An arginine on a helix of the bacterial large ribosomal subunit protein uL18 marks the site considered here, where a patch of small nonpolar side chains meets a charged rim and a neighboring strand. The binder is a nanobody (VHH). All structures and effects on binding are computed estimates, and none has been tested experimentally.

Target sequence: MATNDPREKRARRKRRIRKKVAGTAERPRLSVYRSNKHIYAQVIDDSASRSVVGLSDRSEAAKTDGDKTARARALGVAIAKLCQEKGITKVVFDRNGYKFHGRVRALAEGAREGGLEF

Starting nanobody: EVQLQASGGGLVQAGGSLRLSCAASGSFIMRLYGAWYRQSPGKERELVAKSGVLRNDYADSVKGRFTISNDAAKNTVDLQMNSLKPEDTAVYYCNAIFLRYSGGQYSIPNVWGQGTQVTVSS

Structure prediction before any mutation:
């Protein structure tokens, strides 16, 4: 019966609806972008097509060697704090196609350390 | 603009203790990260200790002897250095990342203080 189950046929058609994770007002999307020099994050309510919180790391021109992972983690903590000020504690994490390591991982870890749930 | 001022260095005999302090001044909302580095002559700057939300991390060479801590009342990141050895002789630098709001925008500046000399005599 499993092969003729209408639920199974429906699941096959739905398995590739969308790869992109959508956020809502109650659980917005924490989205990460990387450039050559910077990492950016924003918290997006996709139901309203609106950025609720946005922040980027900024390197000082005079700073040379720094812990780029520490800056990404600090960005995560800052995002979490700004979210809490708006009553947001739960998000859906969207790594935007980047692998989950390095600065992207550090940002996510910082966001969890700062109190965001995902 | 946020500035860091490191203090507390000096000359101490082996086995002694010093407490370094890294004070922040200027306009910021909060400190997100604090760390101490050191650099001996002829060597690259190395991380000594960094503060974290869940735990602090230390270089292997200082574990059990050094303690990094935050003093919220003074807005400082301190490094308590016990059981000092001649090998700890170096210029010590503090580093911090802050959440700042200016010009209608949030930013996370990465700031370095000037060094403070620690010399441990045998």
């Amino acid at each position: 019966m499993a092969t003729n189950d209408p639920r199974e046929k429906r699941a096959r058609r739905k398995r590739r609806i969308r790869k992109k994770v959508a956020g809502t007002a109650e659980r917005p999307r924490l989205s990460v972008y990387r450039s050559n020099k910077h990492i950016y994050a924003q918290v997006i309510d996709d139901s309203a097509s609106r950025s609720v919180v946005g922040l980027s790391d900024r390197s000082e021109a005079a700073k040379t060697d720094g812990d780029k992972t520490a800056r990404a983690r600090a960005l995560g903590v800052a995002i979490a704090k700004l979210c809490q000020e708006k009553g947001i504690t739960k998000v859906v994490f969207d790594r935007n196609g980047y692998k989950f390591h390095g600065r992207v991982r550090a940002l996510a870890e910082g966001a969890r350390e700062g109190g965001l749930e995902f | 603009e946020v500035q860091l001022q490191a203090s507390g260095g000096g000359l101490v005999q082996a086995g002694g203790s010093l407490r370094l302090s890294c004070a922040a001044s200027g306009s910021f909302i909060m400190r997100l990260y604090g760390a101490w580095y050191r650099q001996s002559p002829g060597k690259e700057r190395e991380l000594v200790a960094k503060s974290g939300v869940l735990r602090n991390d230390y270089a292997d060479s200082v574990k059990g002897r050094f303690t990094i801590s935050n003093d919220a009342a003074k807005n400082t990141v301190d490094l308590q250095m016990n059981s000092l050895k001649p090998e700890d002789t170096a210029v010590y630098y503090c580093n911090a990342i802050f959440l700042r709001y200016s010009g209608g925008q949030y930013s996370i500046p990465n700031v370095w203080g000037q060094g403070t000399q620690v010399t441990v005599s045998s």

Numbering runs sequentially along each chain, without an antibody scheme. In the starting model, that arginine, target Arg71, lies against Ile97 of the binder's third binding loop, CDR3. Binder Leu32 covers target Ala74, Val77 and Ala78, while binder Ile108 reaches target Ser56, Asp57 and Leu75. Each mutant is made from, and compared with, the parent sequence, meaning the best design so far.

## Mutant 1

Q: What does R31I/R100T/S102G, spanning CDR1 and CDR3, do to the starting nanobody?

A: Predicted binding is much weaker, and the mutant cannot be placed reliably. None of the original residues touches the target steadily, so lost contacts do not explain the result.

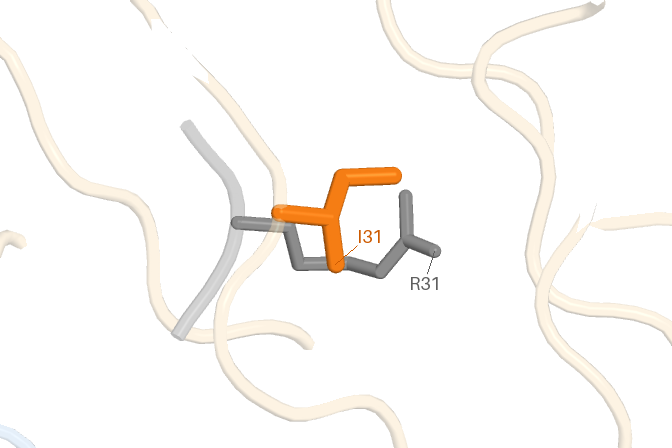
R31I is overlaid on the parent's pose, old side chain gray and new orange, with no target residue (otherwise blue) near enough to draw. Each close-up shows one of several predicted models, with close polar atoms joined by dashes; the text counts only contacts that most of the models share.

## Mutant 2

Q: How does Y33F/L99F/Y106L/I108T, again in CDR1 and CDR3, compare?

A: It is inferior by the score, and the nanobody adopts a different pose. Binder residue 33 leaves target Ala70, residue 99 leaves target Lys81, and residue 106 moves from target Leu82 to Leu55. Binder Thr108 meets target Ser51, away from the isoleucine's former partners. A smaller, polar side chain may hold target Leu75 poorly, though no replacement is isolated.

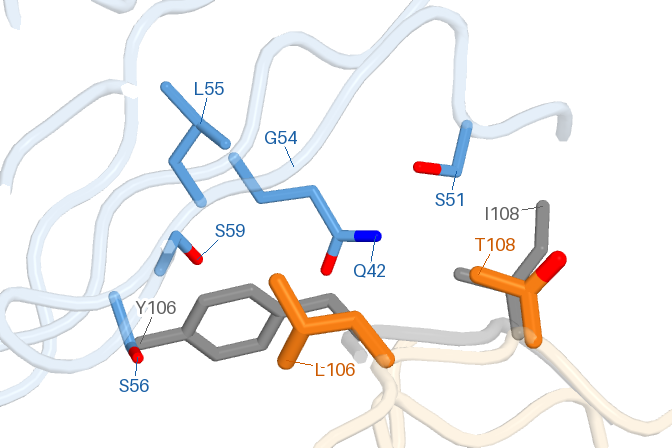
I108T and Y106L are shown with target Gln42, Ser51, Leu55 and Ser56.

## Mutant 3

Q: What follows from I29Y in CDR1 together with P109I/V111S in CDR3?

A: The calculation favors this mutant, which becomes the parent sequence. Binder Ile29 only grazes target Lys81, whereas Tyr29 hydrogen-bonds to target Glu85. Binder residue 109 remains marginal, and 111 has no stable partner. Nearby, binder Asn110 gains a hydrogen bond to target Asp67, which loses its salt bridge with binder Lys50. Removing proline may let CDR3 settle differently, but the three replacements share the credit.

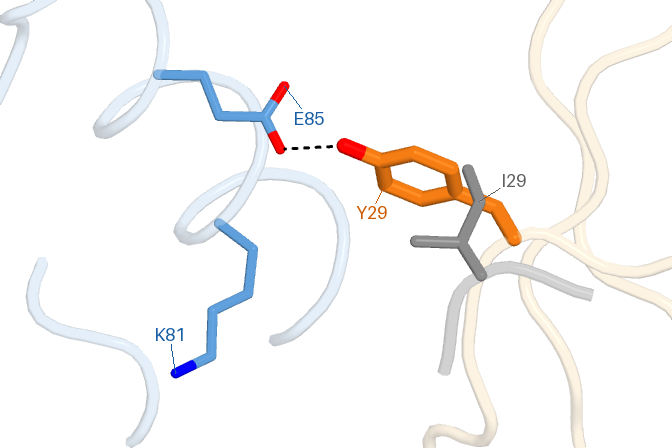
I29Y appears with target Lys81 and Glu85.

## Mutant 4

Q: How does V53M/S111V, in CDR2 and CDR3, fare?

A: Predicted binding is weaker. Binder Met53 keeps valine's contacts with target Val77 and Glu113, and binder residue 111 still lacks a partner. The cost seems indirect: binder Asn110 loses its hydrogen bond to target Asp67, and framework Trp112 parts from target Lys63.

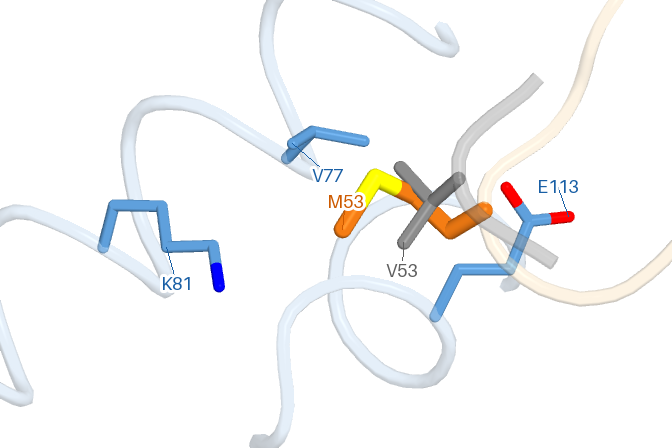
V53M is drawn with target Val77, Lys81 and Glu113.

## Mutant 5

Q: What is the effect of Y101K/N110H/S111V, all in CDR3?

A: The set is disfavored by the calculation. Binder His110 keeps a backbone hydrogen bond to target Ser59 but trades asparagine's bond to target Asp67 for one to Arg71. Neither of the other replaced positions engages the target. Binder Leu54, Ile97 and Trp112 lose contact with target Glu113, Ala70 and Lys63, respectively, suggesting a looser fit.

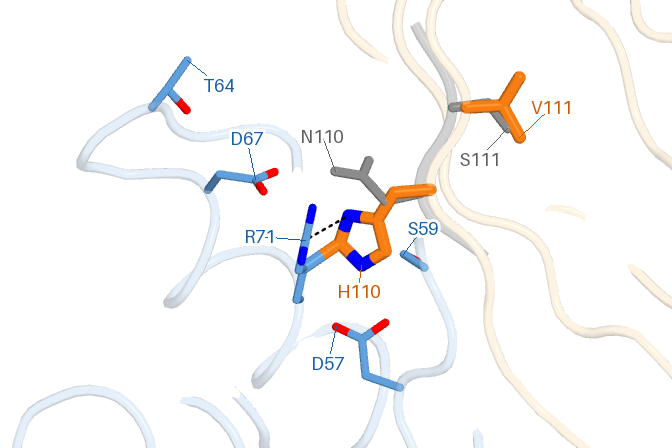
N110H and S111V are shown with target Ser59, Asp67 and Arg71.

## Mutant 6

Q: Y29H/L54P/I97L/S107T alters all three loops. What results?

A: It is far inferior by the score, with no dependable placement. In the parent sequence, these positions meet target Glu85, Glu113, the helix around Arg71, and Arg58, respectively. Proline could distort CDR2, and leucine's different branching may fit the helix poorly, but the effects cannot be separated.

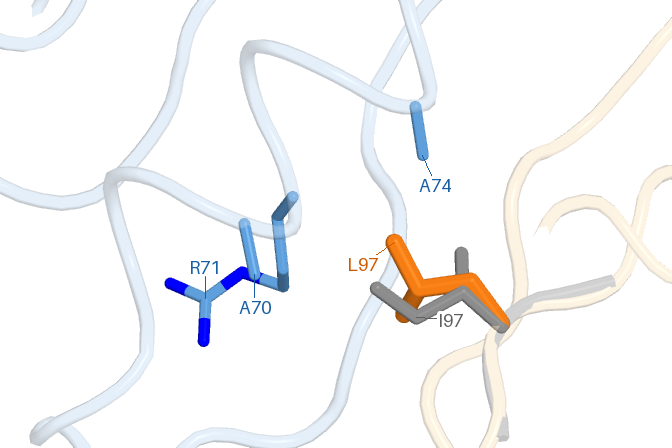
I97L is overlaid on the parent's pose beside target Ala70, Arg71 and Ala74.

## Mutant 7

Q: What happens with Y101K/N110H when binder Ser111 is left in place?

A: Predicted binding is much weaker than for the parent sequence. Like asparagine, binder His110 hydrogen-bonds to target Asp67 and rests against Arg71, but the backbone bond to target Ser59 disappears. Binder Lys101 has no lasting contact. Mutant 5 keeps that backbone bond and suffers less, hinting that the seating of the loop matters.

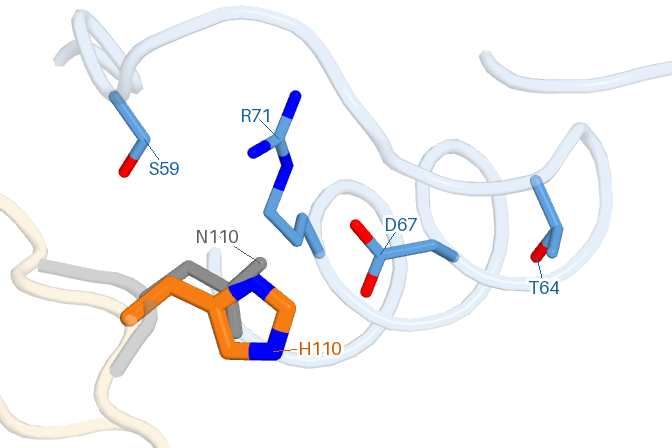
N110H appears among target Ser59, Thr64, Asp67 and Arg71.

## Mutant 8

Q: How does the calculation treat L32A/N95S/Y106W, in CDR1 and CDR3?

A: It strongly disfavors the mutant and finds no convincing pose. Alanine probably cannot cover target Ala74 and Ala78 as binder Leu32 does, and tryptophan may crowd the spot where binder Tyr106 meets target Leu82. Binder Asn95 has only a glancing contact with target Asp67 to lose.

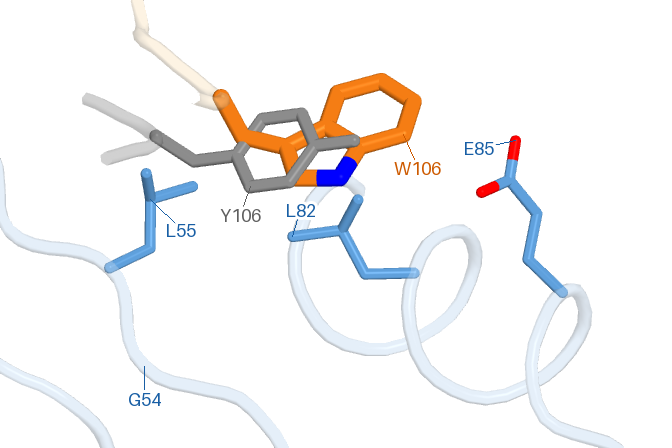
Y106W is shown with target Gly54, Leu55, Leu82 and Glu85.

## Mutant 9

Q: Where does L54F/N95L/I97D/Y106H, in CDR2 and CDR3, stand?

A: By the score it is far inferior, and its position is uncertain. Binder Ile97 normally lies over target Ala70, Arg71 and Ala74. Despite the nearby arginine, burying aspartate against two alanines is probably costly. The replacements facing target Glu113 and Leu82 may also contribute.

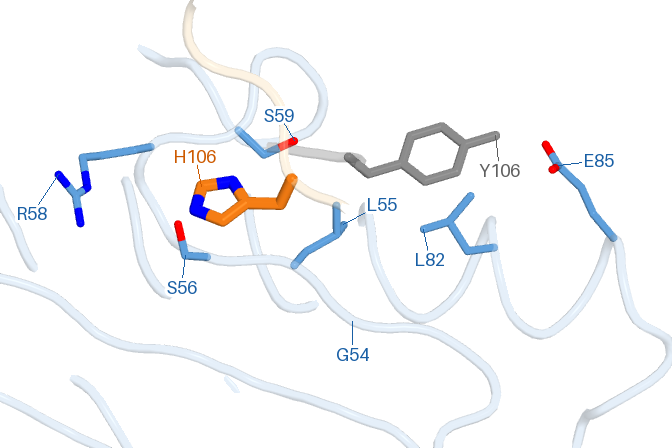
Y106H is drawn with target Leu55, Arg58, Leu82 and Glu85.

## Mutant 10

Q: What comes of Q105I/I108V/N110E within CDR3?

A: Much weaker binding is predicted, without a trustworthy pose. In the parent sequence, binder Ile108 forms backbone-to-backbone hydrogen bonds with target Ser56 and Arg58 and touches Leu75. Valine offers less nonpolar surface, while glutamate replacing binder Asn110 could repel target Asp67. Binder Gln105 has no regular partner.

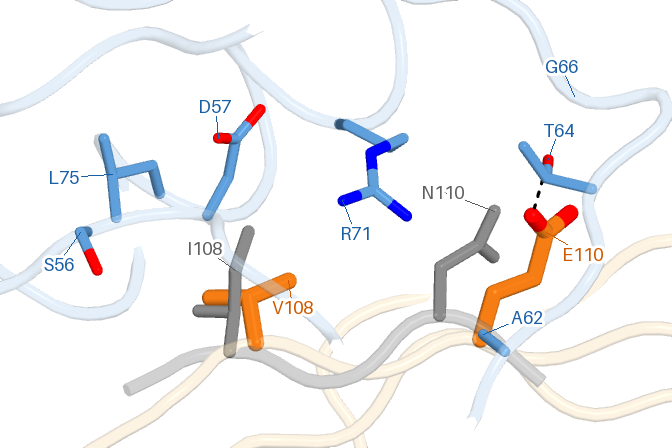
I108V and N110E appear with target Ser56, Asp57, Arg71 and Leu75.

## Mutant 11

Q: How does Y29I/V53M/Y101K/N110H, spread across the three loops, perform?

A: Predicted binding is stronger, and all four replacements enter the parent sequence. Binder His110 retains the backbone bond to target Ser59, lies against Asp67 and Arg71, and hydrogen-bonds to Arg71 in place of Asp67. Binder Met53 touches target Val77, binder Ile29 gives up the bond to target Glu85, and binder Lys101 stays unengaged.

The gain comes despite framework Arg45 approaching the like-charged target Lys63. Since this is mutant 7 plus Y29I/V53M, the value of Y101K/N110H appears to depend on the other loops.

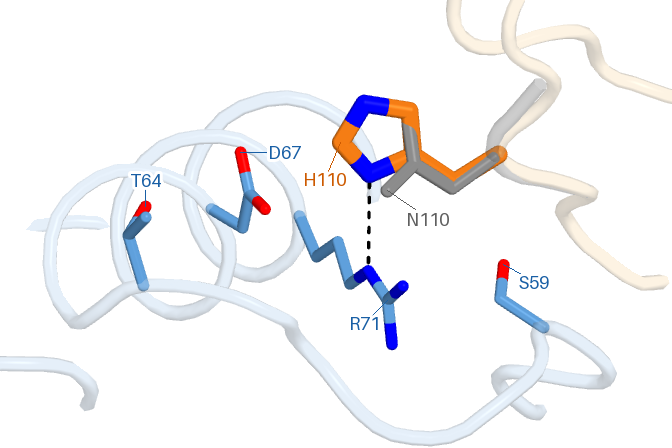
N110H is shown beside target Ser59, Thr64, Asp67 and Arg71.

## Mutant 12

Q: What does Y33P/Y106A/S107W do in CDR1 and CDR3?

A: It is heavily disfavored by the calculation, and no reliable complex emerges. The binder loses the rings that cover target Ala70 and Leu82, while a bulky tryptophan replaces its small Ser107 beside target Arg58. Both lost surface and crowding are plausible causes.

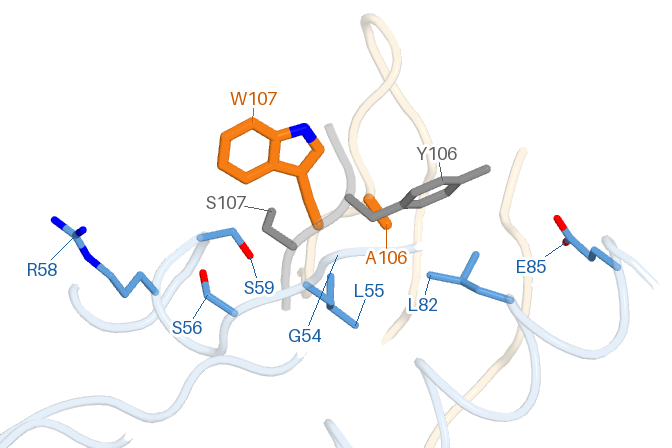
Y106A and S107W are drawn with target Leu55, Ser56, Arg58 and Leu82.

## Mutant 13

Q: With Y33V/L54Q/Y106S/S107N, every loop changes. How does it compare?

A: Predicted binding is far weaker, and the pose is unresolved. Smaller or more polar residues replace those resting on target Ala70, Glu113 and Leu82, and asparagine adds bulk near target Arg58. Together they probably remove too much nonpolar contact.

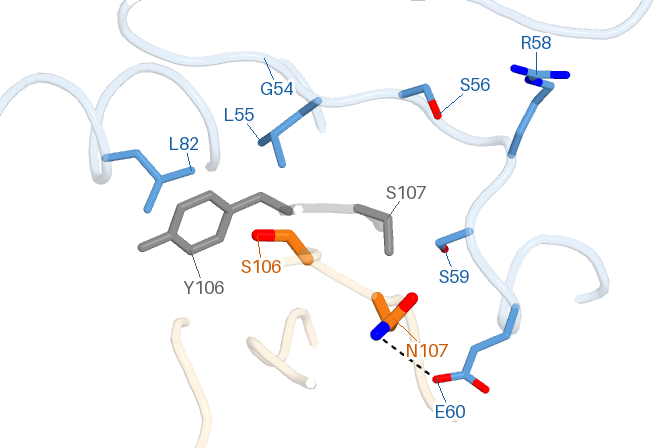
Y106S and S107N appear with target Leu55, Arg58, Glu60 and Leu82.

## Mutant 14

Q: What happens when L32F/Y33F/L54F puts phenylalanines into CDR1 and CDR2?

A: The mutant is greatly inferior by the score and sits differently. Binder residue 32 shifts from target Ala74, Val77 and Ala78 to Arg73, Ala74 and Val77. Binder Phe33 keeps target Ala70 and adds Asp67, while binder residue 54 abandons target Glu113 for Arg105 and Ala106. Rings may be too bulky for the places the leucines occupy.

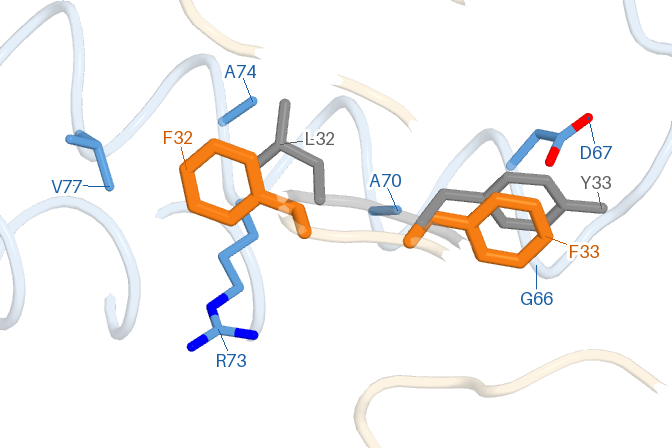
L32F and Y33F are shown with target Asp67, Ala70, Arg73, Ala74 and Val77.

## Mutant 15

Q: How does the CDR3 pair S107V/H110R fare?

A: The calculation strongly disfavors it and cannot settle on a pose. Arginine in place of binder His110 brings a positive charge toward target Arg71, so repulsion is plausible. Branched valine may also fit less easily than binder Ser107 against target Arg58.

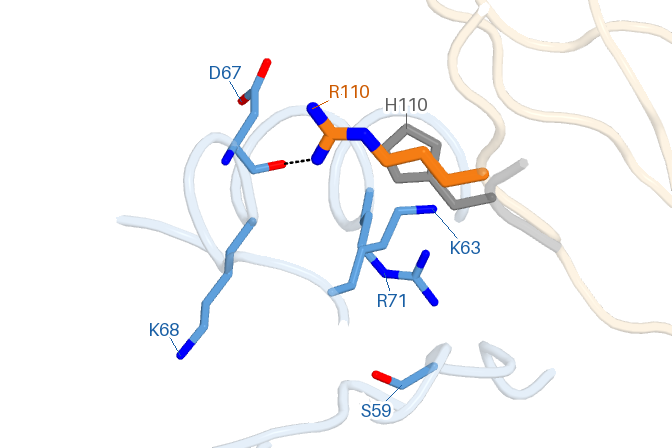
H110R is drawn with target Ser59, Lys63, Asp67, Lys68 and Arg71.

## Mutant 16

Q: What is the outcome of Y33I/Y106H/I108Y/H110S, in CDR1 and CDR3?

A: Binding is predicted to be much weaker, with no credible placement. Binder Ile108 fits among target Asp57, Arg71 and Leu75, where tyrosine may lack room. Serine probably cannot span target Asp67 and Arg71 as binder His110 does. The partners of target Ala70 and Leu82 change too, so the cause remains open.

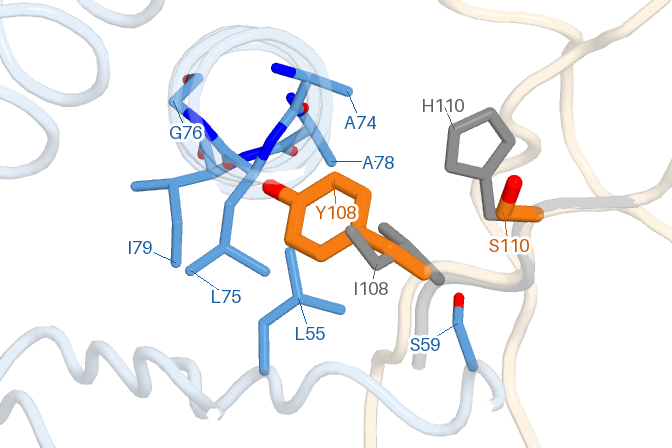
I108Y and H110S are overlaid on the parent's pose with target Leu55, Ser59, Ala74 and Leu75.

## Mutant 17

Q: Where does N95R/Y106L/I108F, confined to CDR3, leave the design?

A: It is far inferior by the score, and its pose cannot be trusted. Phenylalanine at binder position 108 might disrupt the backbone pairing with target Ser56 and Arg58. A long arginine might not fit where binder Asn95 skims target Asp67. The leucine's own effect near target Leu82 is not isolated.

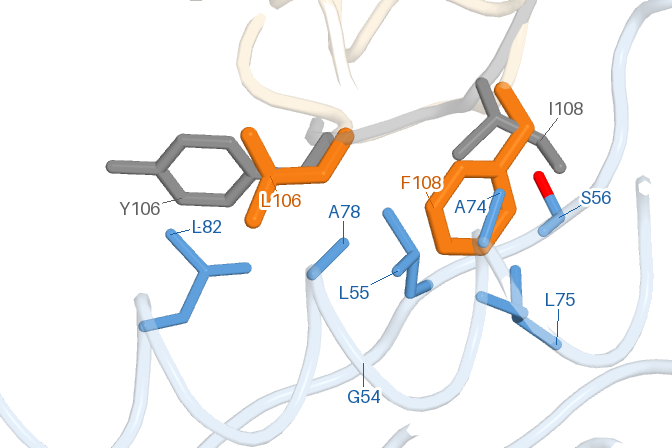
I108F and Y106L are overlaid on the parent's pose with target Leu55, Ser56, Leu75 and Leu82.

## Mutant 18

Q: What results from N95T/Y106L in CDR3?

A: This mutant is superior by the score and becomes the parent sequence. Binder Leu106 preserves tyrosine's contact with target Leu82, suggesting that an aliphatic side chain suffices, while binder Thr95 drops the faint contact with target Asp67. Binder Tyr37, Met53 and Leu99 gain contacts with target Thr64, Lys81 and Leu55, respectively, and framework Arg45 no longer sits close to target Lys63. Either replacement could drive this adjustment.

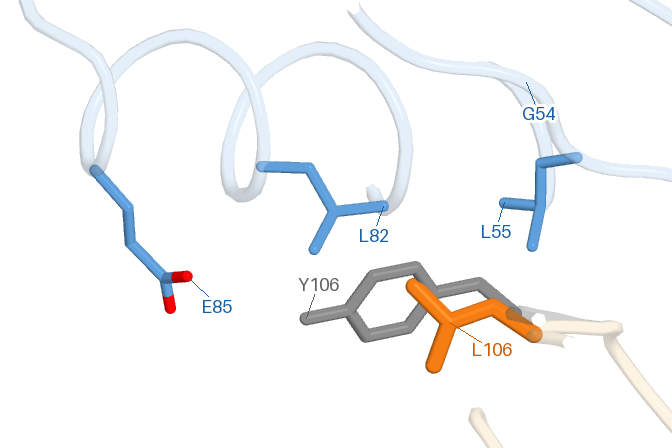
Y106L appears with target Gly54, Leu55, Leu82 and Glu85.

## The resulting design

Mutant 18 is the best overall, with a confidently modeled interface and much stronger predicted binding than the starting nanobody. It carries V53M/N95T/Y101K/Y106L/P109I/N110H/V111S.

Final sequence: EVQLQASGGGLVQAGGSLRLSCAASGSFIMRLYGAWYRQSPGKERELVAKSGMLRNDYADSVKGRFTISNDAAKNTVDLQMNSLKPEDTAVYYCTAIFLRKSGGQLSIIHSWGQGTQVTVSS

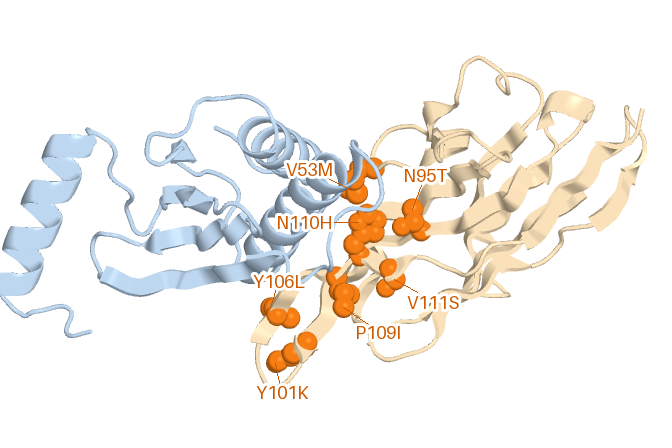
The whole complex shows the target in pale blue and the binder in pale orange, with side chains that differ from the start as orange spheres.

## What this target wants

The predictions favor moderately sized nonpolar side chains over the target's helical patch. Binder Leu32 covers target Ala74, Val77 and Ala78, binder Ile97 meets target Ala70, Arg71 and Ala74, and binder Leu106 meets target Leu82, where tyrosine also serves. Around them, binder Tyr33 rests on target Ala70, while binder Met30, Met53 and Leu54 together cover target Val77, Lys81 and Glu113.

Along the target's strand and adjoining loop, the favored CDR3 has a small Ser107, an Ile108 whose backbone pairs with target Ser56 and Arg58, and a compact hydrogen-bonding residue at 110 beside target Asp67 and Arg71. Asparagine fills that role, and histidine comes out ahead only with accompanying replacements.

The predictions disfavor mutants with aromatic rings at binder positions 32, 54 or 108, smaller side chains at 32 or 108, aspartate at 97, glutamate or arginine at 110, small or polar residues at 106, or any tested replacement of Tyr33, Leu54 or Ser107. Because these replacements all come in combinations, they are patterns to avoid rather than isolated effects.